# Nanobody variants against Trafficking protein particle complex subunit 2-like

The target is Trafficking protein particle complex subunit 2-like, from Sternorrhyncha.

Target sequence: MANRYYFVMVGREDNPLYQRGFSCKEANDNENKYYYEFIAHASLDLLDEQVWQTDHMYLKTIDKFNDMMVSAFVTPTGVKFLMVHDSKNEEGIKKFFTSVYELFIKYSLNPFYKINTPINSTYFDSKVNFLGRKFLTGN

Starting nanobody, numbered sequentially along the chain: EVQLQASGGGLVQAGGSLRLSCAASRSSSRILVMGWYRQAPGKQRELVASITYRRRALYPDSVKGRFAISRDNAENTVYLQMNSLKPEDTAVYYCNTFKKFKRLFWGQGTQVTVSS

In silico complex, binder last:
């Protein structure tokens, strides 16, 4: 059974910037497509306390829901990366977050991108998909 | 088994305001997220606002600055204050709740109609 990963980027005002699932077949069901979004949203209640406990951007696991965990990564500008997952692949998730952060920095230098708004780029999405296959699912 | 009752819909002129409320029935477990979604005819259901137990609110750009979500944790009730309403806000509005288990619970919808 492949592990399930649901990646979310959340802006400085808790606004959604980007989301994408990897091996999340349950997300195709109408009831289940909101499940991962709500787990991620609920985990934000714990995030502020965890950020104060470290100088690192990668916060490891910050929340658990039944068989799912939430791993987090917070940028210096307050953008939050969350991964809702059922894996033990902490190192892969860390590499994924770090690589997406580098991609996000480059994307944010685009003068046509308004900061703290949704990312609607097929190029960005294809790169995130490649990184997910490289570090998360191994395809 | 959470039962949800949404109310406060109705007909309002453009630029007007409405306040929706949705009370969840008695529950043995904490409701982690409460939210509002809407569905206009021929369109998919879309997020309007959601709010965590510690009151972290999430809004899409289409309503940000015009709508405000709040919750009363003691009464398991979520509210949506809708200001500066536009005809494009016309839809059936649904509340939902999220608990520790995987199931999402949806309430009955309430119609909001914004005339020009």
């Amino acid at each position: 059974m492949a592990n399930r990963y649901y990646f979310v980027m959340v802006g400085r005002e808790d606004n959604p910037l980007y989301q994408r699932g990897f091996s999340c077949k349950e997300a195709n069901d109408n009831e289940n497509k909101y499940y991962y979004e709500f787990i991620a949203h609920a985990s934000l209640d714990l995030l502020d306390e965890q950020v104060w406990q470290t100088d690192h951007m990668y916060l490891k696991t910050i929340d658990k829901f039944n068989d799912m965990m939430v791993s987090a990564f917070v940028t210096p500008t307050g953008v939050k990366f969350l991964m809702v997952h059922d894996s033990k692949n902490e190192e892969g998730i860390k590499k994924f977050f770090t690589s997406v952060y580098e991609l996000f920095i480059k994307y944010s230098l685009n003068p046509f991108y308004k900061i703290n708004t949704p990312i609607n780029s097929t190029y960005f999405d294809s790169k995130v998909n490649f990184l997910g296959r490289k570090f998360l699912t191994g395809n | 088994e959470v039962q949800l009752q949404a109310s406060g819909g109705g007909l309002v002129q453009a630029g007007g305001s409405l306040r929706l409320s949705c009370a969840a029935s008695r529950s043995s477990s904490r409701i982690l997220v409460m939210g509002w979604y809407r569905q206009a005819p021929g369109k998919q259901r879309e997020l309007v606002a959601s709010i965590t137990y510690r009151r972290r609110a999430l809004y899409p750009d289409s309503v940000k600055g015009r709508f405000a979500i709040s919750r009363d944790n003691a009464e398991n009730t979520v509210y949506l204050q809708m200001n500066s309403l536009k005809p494009e806000d016309t839809a059936v509005y649904y509340c939902n709740t999220f608990k520790k288990f995987k199931r999402l619970f949806w309430g009955q919808g309430t119609q909001v109609t914004v005339s020009s």

All structures and effects on binding here are computed predictions, not measurements.

## The CDR2 and CDR3 loops

Problem. True or false: R54E in CDR2 is predicted to favor binding over the reference, meaning the best design so far, here the starting nanobody.

Solution. False; it is predicted to disfavor binding. Binder Arg54 packs against and hydrogen-bonds with target Asp45, and forms a salt bridge to target Glu49. The variant cannot be placed reliably on the target. Repulsion between glutamate and these two acids is a plausible cause.

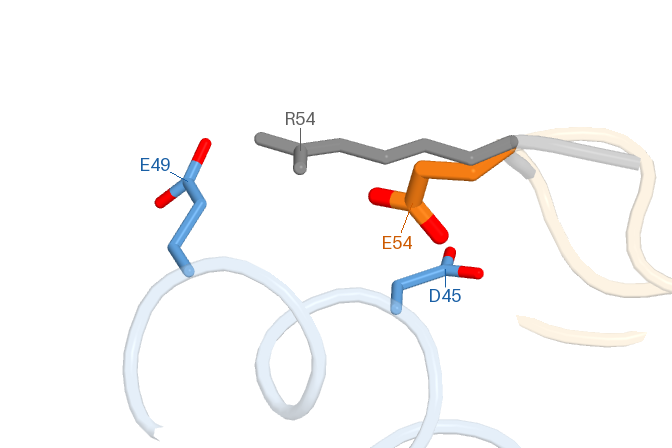
R54E beside target Asp45 and Glu49, with the old side chain gray, the new one orange and target residues blue. In every panel, a dashed line is a polar contact in that particular model; the description keeps to bonds found in a majority of the models.

Problem. What is the predicted effect of F98L, in CDR3, on binding?

Solution. Positive. Binder Phe98 lies against target Tyr35, Phe38, Ile39 and Phe65. Leucine keeps the two phenylalanine contacts, while binder Ser50 gains one with target Phe38. The smaller side chain may let the nanobody settle better on this hydrophobic patch. The variant becomes the reference.

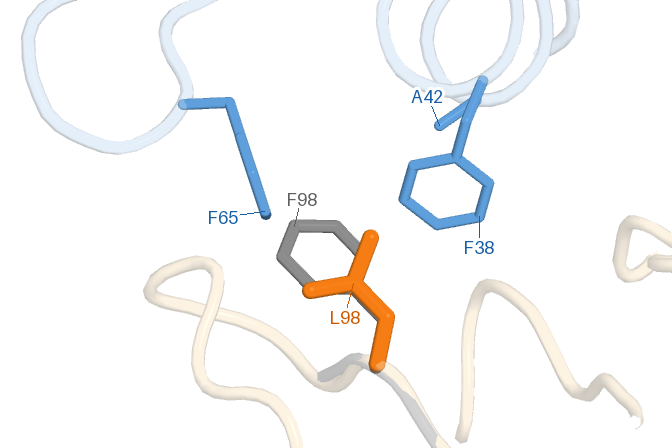
F98L with target Phe38, Ala42 and Phe65.

Problem. Evaluate L104Q, also in CDR3, against the reference.

Solution. It probably underperforms the reference. Binder Leu104 rests on target Phe38. Glutamine instead meets target Tyr34 and Tyr35 and hydrogen-bonds to the backbones of Glu31 and Tyr35, while binder Arg56 loses its bond to the target's Leu44 backbone. The new polar contacts apparently cannot replace a hydrophobic cover for Phe38.

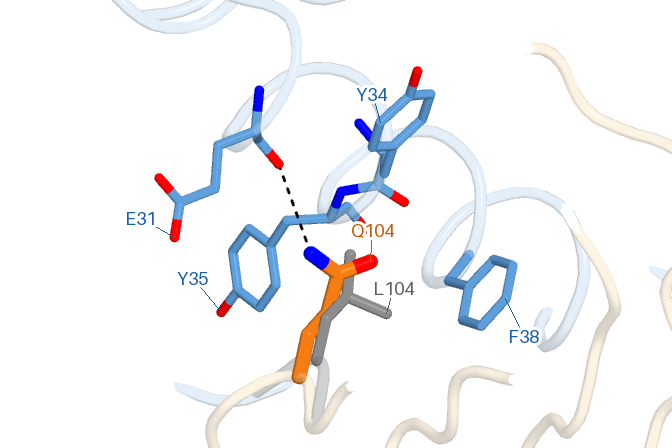
L104Q with target Glu31, Tyr34, Tyr35 and Phe38.

Problem. Might R56Q, in CDR2, make the nanobody a weaker binder?

Solution. Yes, it is predicted to be far weaker. Binder Arg56 forms salt bridges with target Asp14, Asp45 and Asp48 and contacts His41 and Leu44, despite the like charge of target Lys80 nearby. No dependable pose emerges with glutamine, which suggests that this acidic cluster needs a positive partner.

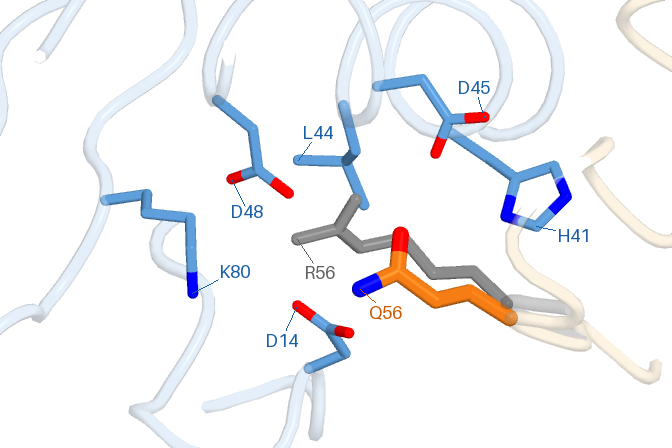
R56Q among target Asp14, His41, Leu44, Asp45, Asp48 and Lys80.

Problem. Is the nanobody a worse binder after L58N, in CDR2?

Solution. Yes, it is expected to bind much worse. Binder Leu58 sits against target Phe38 and His41, whereas the asparagine variant's placement is uncertain. A polar amide is probably a poor substitute for hydrocarbon against these rings.

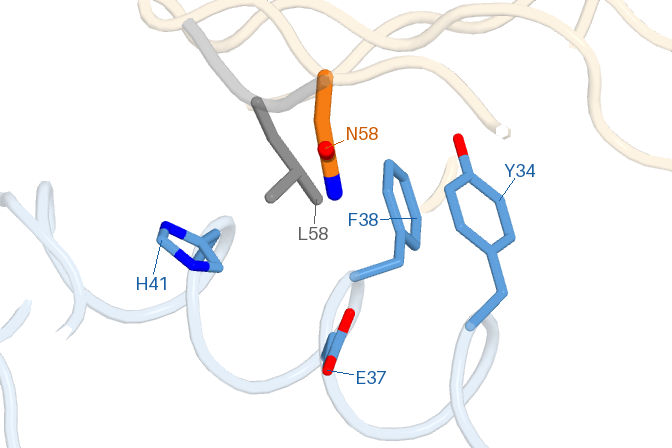
L58N with target Tyr34, Glu37, Phe38 and His41.

Problem. True or false: relative to the reference, K99T in CDR3 is predicted to favor binding.

Solution. True. Binder Lys99 has no consistent target contact, and threonine only grazes target Phe65, so the contacts do not explain the gain. The reference now carries F98L and K99T.

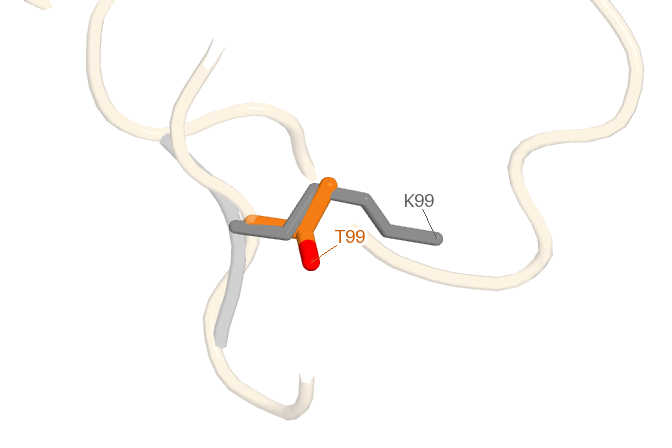
K99T, with no target residue close enough to draw.

## Around the target's helix, from Tyr34 to Asp48

Problem. How is V33W, in CDR1, expected to affect binding?

Solution. Negatively, and by a wide margin. Binder Val33 fits against target Phe38 and Ala42. With tryptophan the model finds no convincing arrangement, probably because the indole is too large for that space.

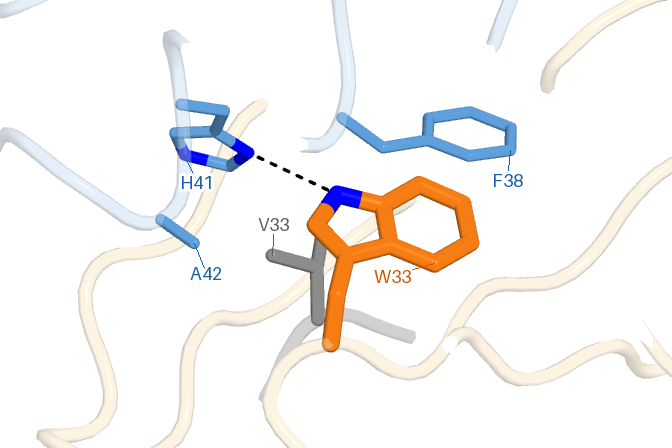
V33W beside target Phe38, His41 and Ala42.

Problem. Evaluate how the CDR2 swap R56F compares with the reference.

Solution. It probably falls far short. Arginine's salt bridges to target Asp14 and Asp48 disappear, as does its bond to the Leu44 backbone, and phenylalanine simply leans on target His41. Binder Arg54 picks up Asp48, apparently without compensating. As with glutamine, losing the charge at position 56 seems costly.

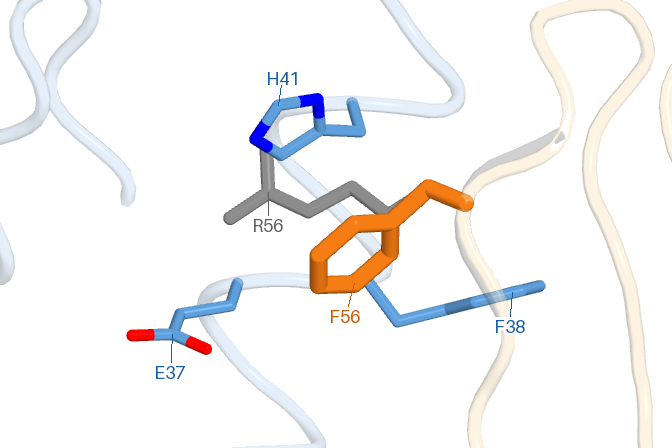
R56F with target Glu37, Phe38 and His41.

Problem. Would T52I, in CDR2, weaken binding?

Solution. Yes, modelled binding is much weaker. Binder Thr52 touches target His41 and hydrogen-bonds to Asp45. Isoleucine contacts target His41 and Ala42 but has no hydroxyl for that bond. Binder Arg54 also loses contacts with Asp45, while binder Arg56 gains a salt bridge to it and stops packing against target Asp14. Position 52 seems to need a polar partner for Asp45.

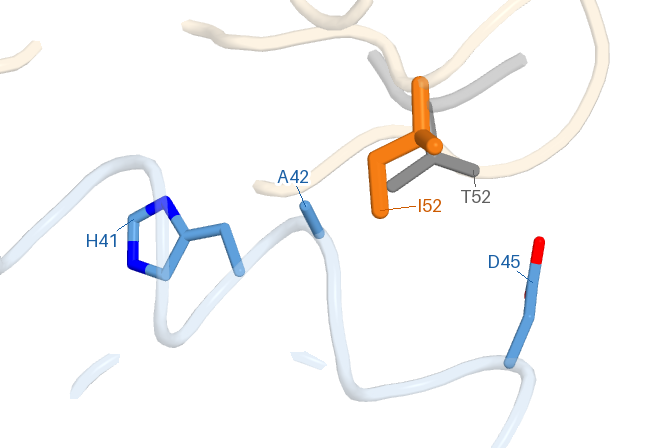
T52I with target His41, Ala42 and Asp45.

Problem. Does the nanobody bind worse than the reference after L58F, in CDR2?

Solution. No, it is predicted to bind about the same. Binder Leu58 contacts target Pro16 and His41 in this reference, and phenylalanine reaches target Val10, Asp14, His41 and Leu44. Together with L58N, this suggests that hydrophobic character matters more here than extra size. Leucine stays.

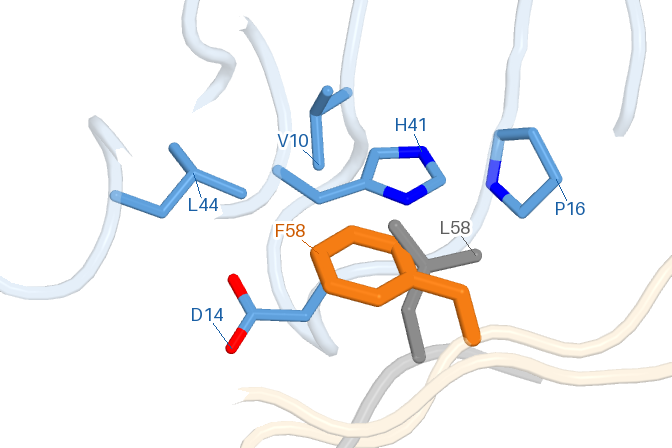
L58F among target Val10, Asp14, Pro16, His41 and Leu44.

Problem. True or false: the CDR1 swap V33D is expected to favor binding.

Solution. False; it is expected to disfavor binding. Aspartate keeps valine's contacts with target Phe38 and Ala42 and adds a hydrogen bond to His41. Binder Lys102 gains contacts with target Tyr35 and Ile39, but binder Lys64 loses its salt bridge to target Glu13. Burying a charge probably costs more than the new bond repays.

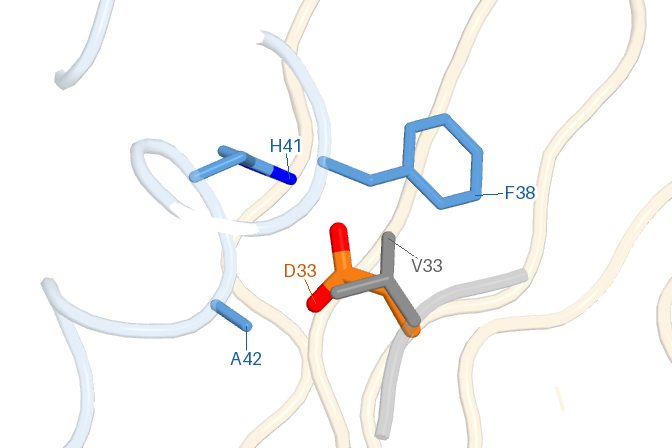
V33D beside target Phe38, His41 and Ala42.

Problem. What is the computed effect of G35S, in CDR1, on binding?

Solution. Negative, and strongly so. Both glycine and serine merely brush target Phe38, yet the pose shifts. Binder Tyr37 loses its hydrogen bond to target Glu37, and binder Arg45 and Thr52 lose packing against target Tyr34 and Asp45, respectively. Binder Arg54 does gain a salt bridge to target Asp48. Even a small side chain may disturb how the neighboring residues sit.

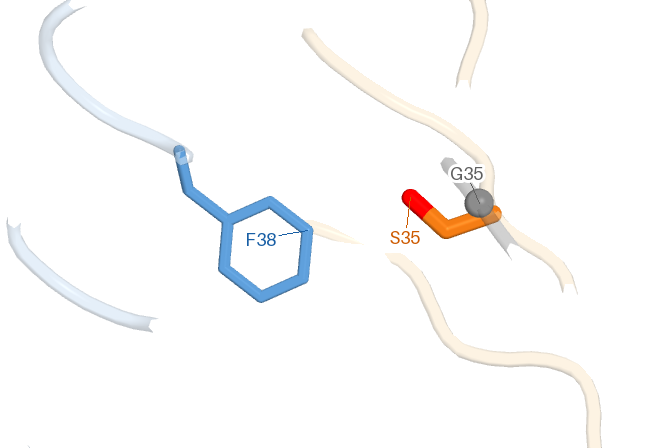
G35S with target Phe38.

Problem. Evaluate S50Y, in CDR2, against the reference.

Solution. It probably underperforms by a large margin. Binder Ser50 tucks against target Phe38 and hydrogen-bonds to His41. The tyrosine variant has no trustworthy pose. Its ring is likely too bulky to put a hydroxyl where serine does.

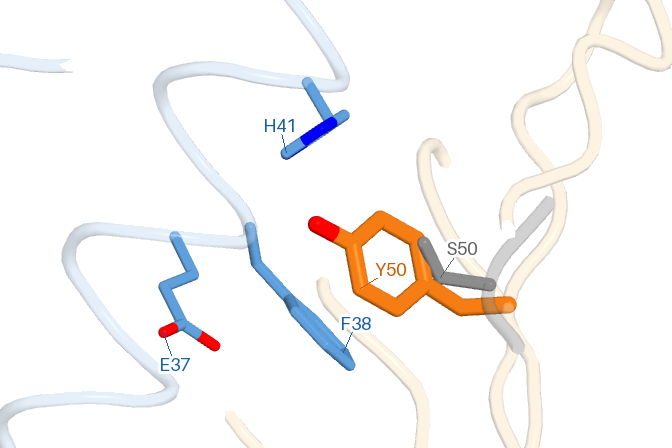
S50Y with target Glu37, Phe38 and His41.

Problem. Might S50A, at the same position, make a weaker binder?

Solution. Yes, a far weaker one, by prediction. Alanine lacks the hydroxyl that bonds to target His41, and this variant cannot be docked with confidence either. Small size alone appears insufficient, so the hydrogen bond probably matters.

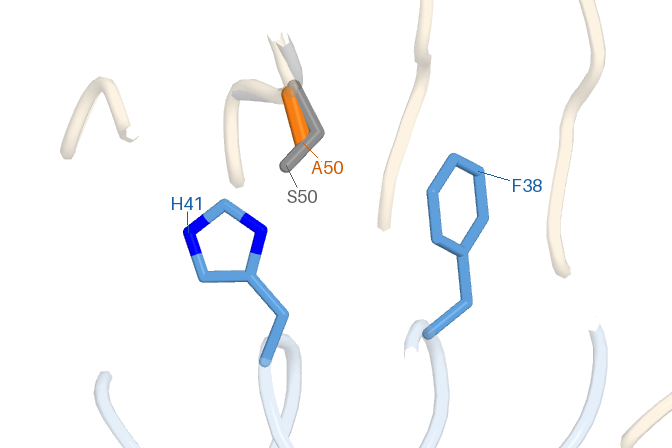
S50A with target Phe38 and His41.

Problem. Is binding worse after G35K, in CDR1, than in the reference?

Solution. Yes, computed binding is much worse. Lysine presses on target Phe38, which glycine hardly reaches, and binder Lys100 and Lys102 gain contacts with target Asn66 and Tyr35, respectively. However, binder Tyr37 loses target Glu37 and Phe38, and binder Arg45 loses its backbone bond to target Tyr34. Like serine, lysine seems to displace useful framework contacts.

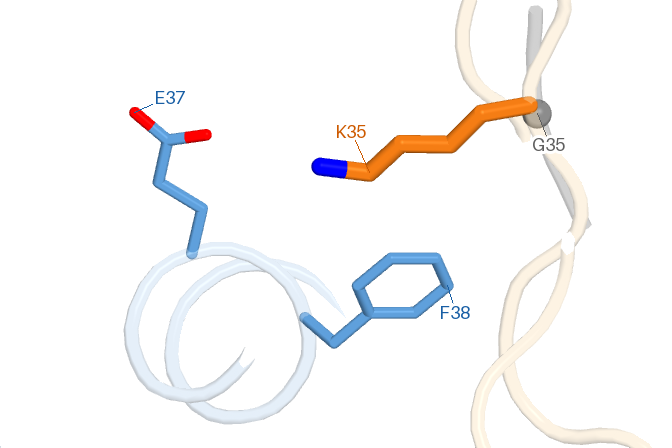
G35K with target Glu37 and Phe38.

Problem. True or false: T52R, in CDR2, is predicted to favor binding.

Solution. False; predicted binding is essentially unchanged. Arginine replaces threonine's hydrogen bond to target Asp45 with salt bridges to Asp45 and Asp14, and lies along His41 and Leu44. Binder Gln44 gains a bond to target Lys33, but binder Arg54 and Arg56 give up some contacts. Unlike isoleucine, arginine preserves a polar link to Asp45, which may explain why it is tolerated. Threonine stays.

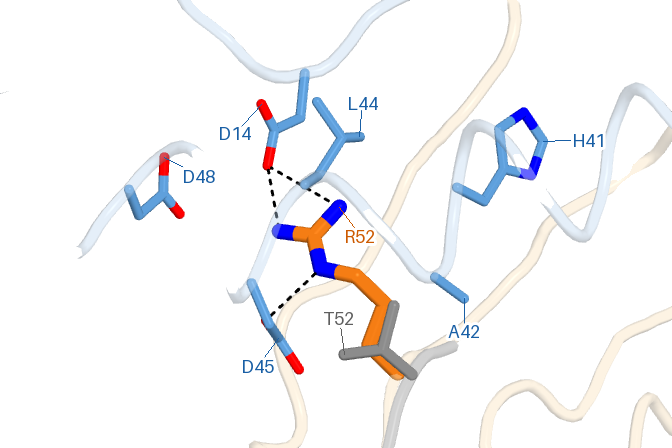
T52R among target Asp14, His41, Ala42, Leu44, Asp45 and Asp48.

## CDR3 near target Phe65

Problem. What is the predicted effect of K102G on binding?

Solution. Positive. Binder Lys102 only skims target Tyr35 and Phe65, whereas glycine hydrogen-bonds through its backbone to target Asn66. Its flexibility may let the loop turn to make that bond. The swap joins the reference.

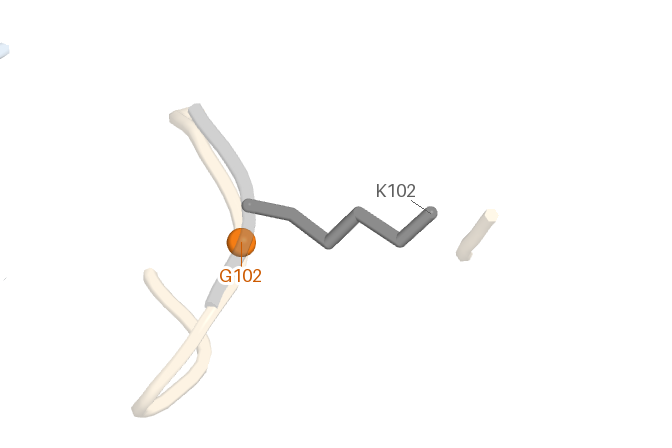
K102G, with no target residue near enough to show.

## The whole interface

The best design carries F98L, K99T and K102G. It ranks far above the starting nanobody, and its interface is predicted with confidence.

Final sequence: EVQLQASGGGLVQAGGSLRLSCAASRSSSRILVMGWYRQAPGKQRELVASITYRRRALYPDSVKGRFAISRDNAENTVYLQMNSLKPEDTAVYYCNTLTKFGRLFWGQGTQVTVSS

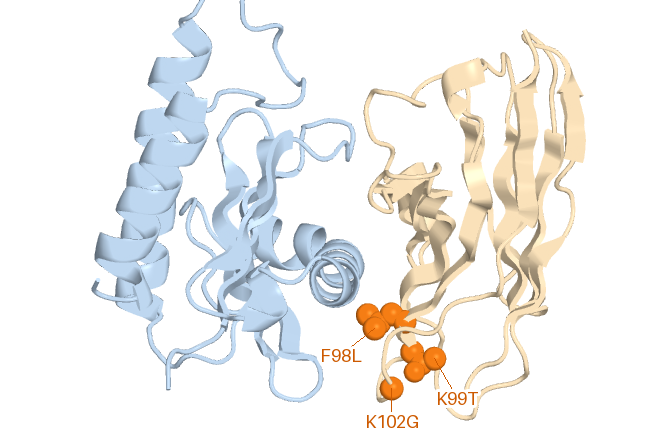
The final complex, with the target pale blue, the binder pale orange and the swaps F98L, K99T and K102G as orange spheres.

The predictions favor covering the target's hydrophobic patch around Phe38, Ala42 and Phe65 with aliphatic side chains of modest size: valine at binder position 33 and leucine at 98 and 104. Binder position 58, beside target His41, accepts leucine or phenylalanine. In CDR3, glycine at 102 and threonine at 99 are preferred to lysine, though the reason at 99 is unclear.

On the polar side, they favor binder Ser50 to bond with target His41, threonine or arginine at 52 to engage target Asp45, and Arg56 to pair with target Asp14 and Asp48. Binder position 35 does best as glycine, which seems to let framework Tyr37 and Arg45 reach the target's helix.

They disfavor bulky rings at binder positions 33 and 50, acids at 33 and 54, polar amides at 58 and 104, nonpolar replacements at 50 and 52, an added side chain at 35, and loss of the positive charge at 56.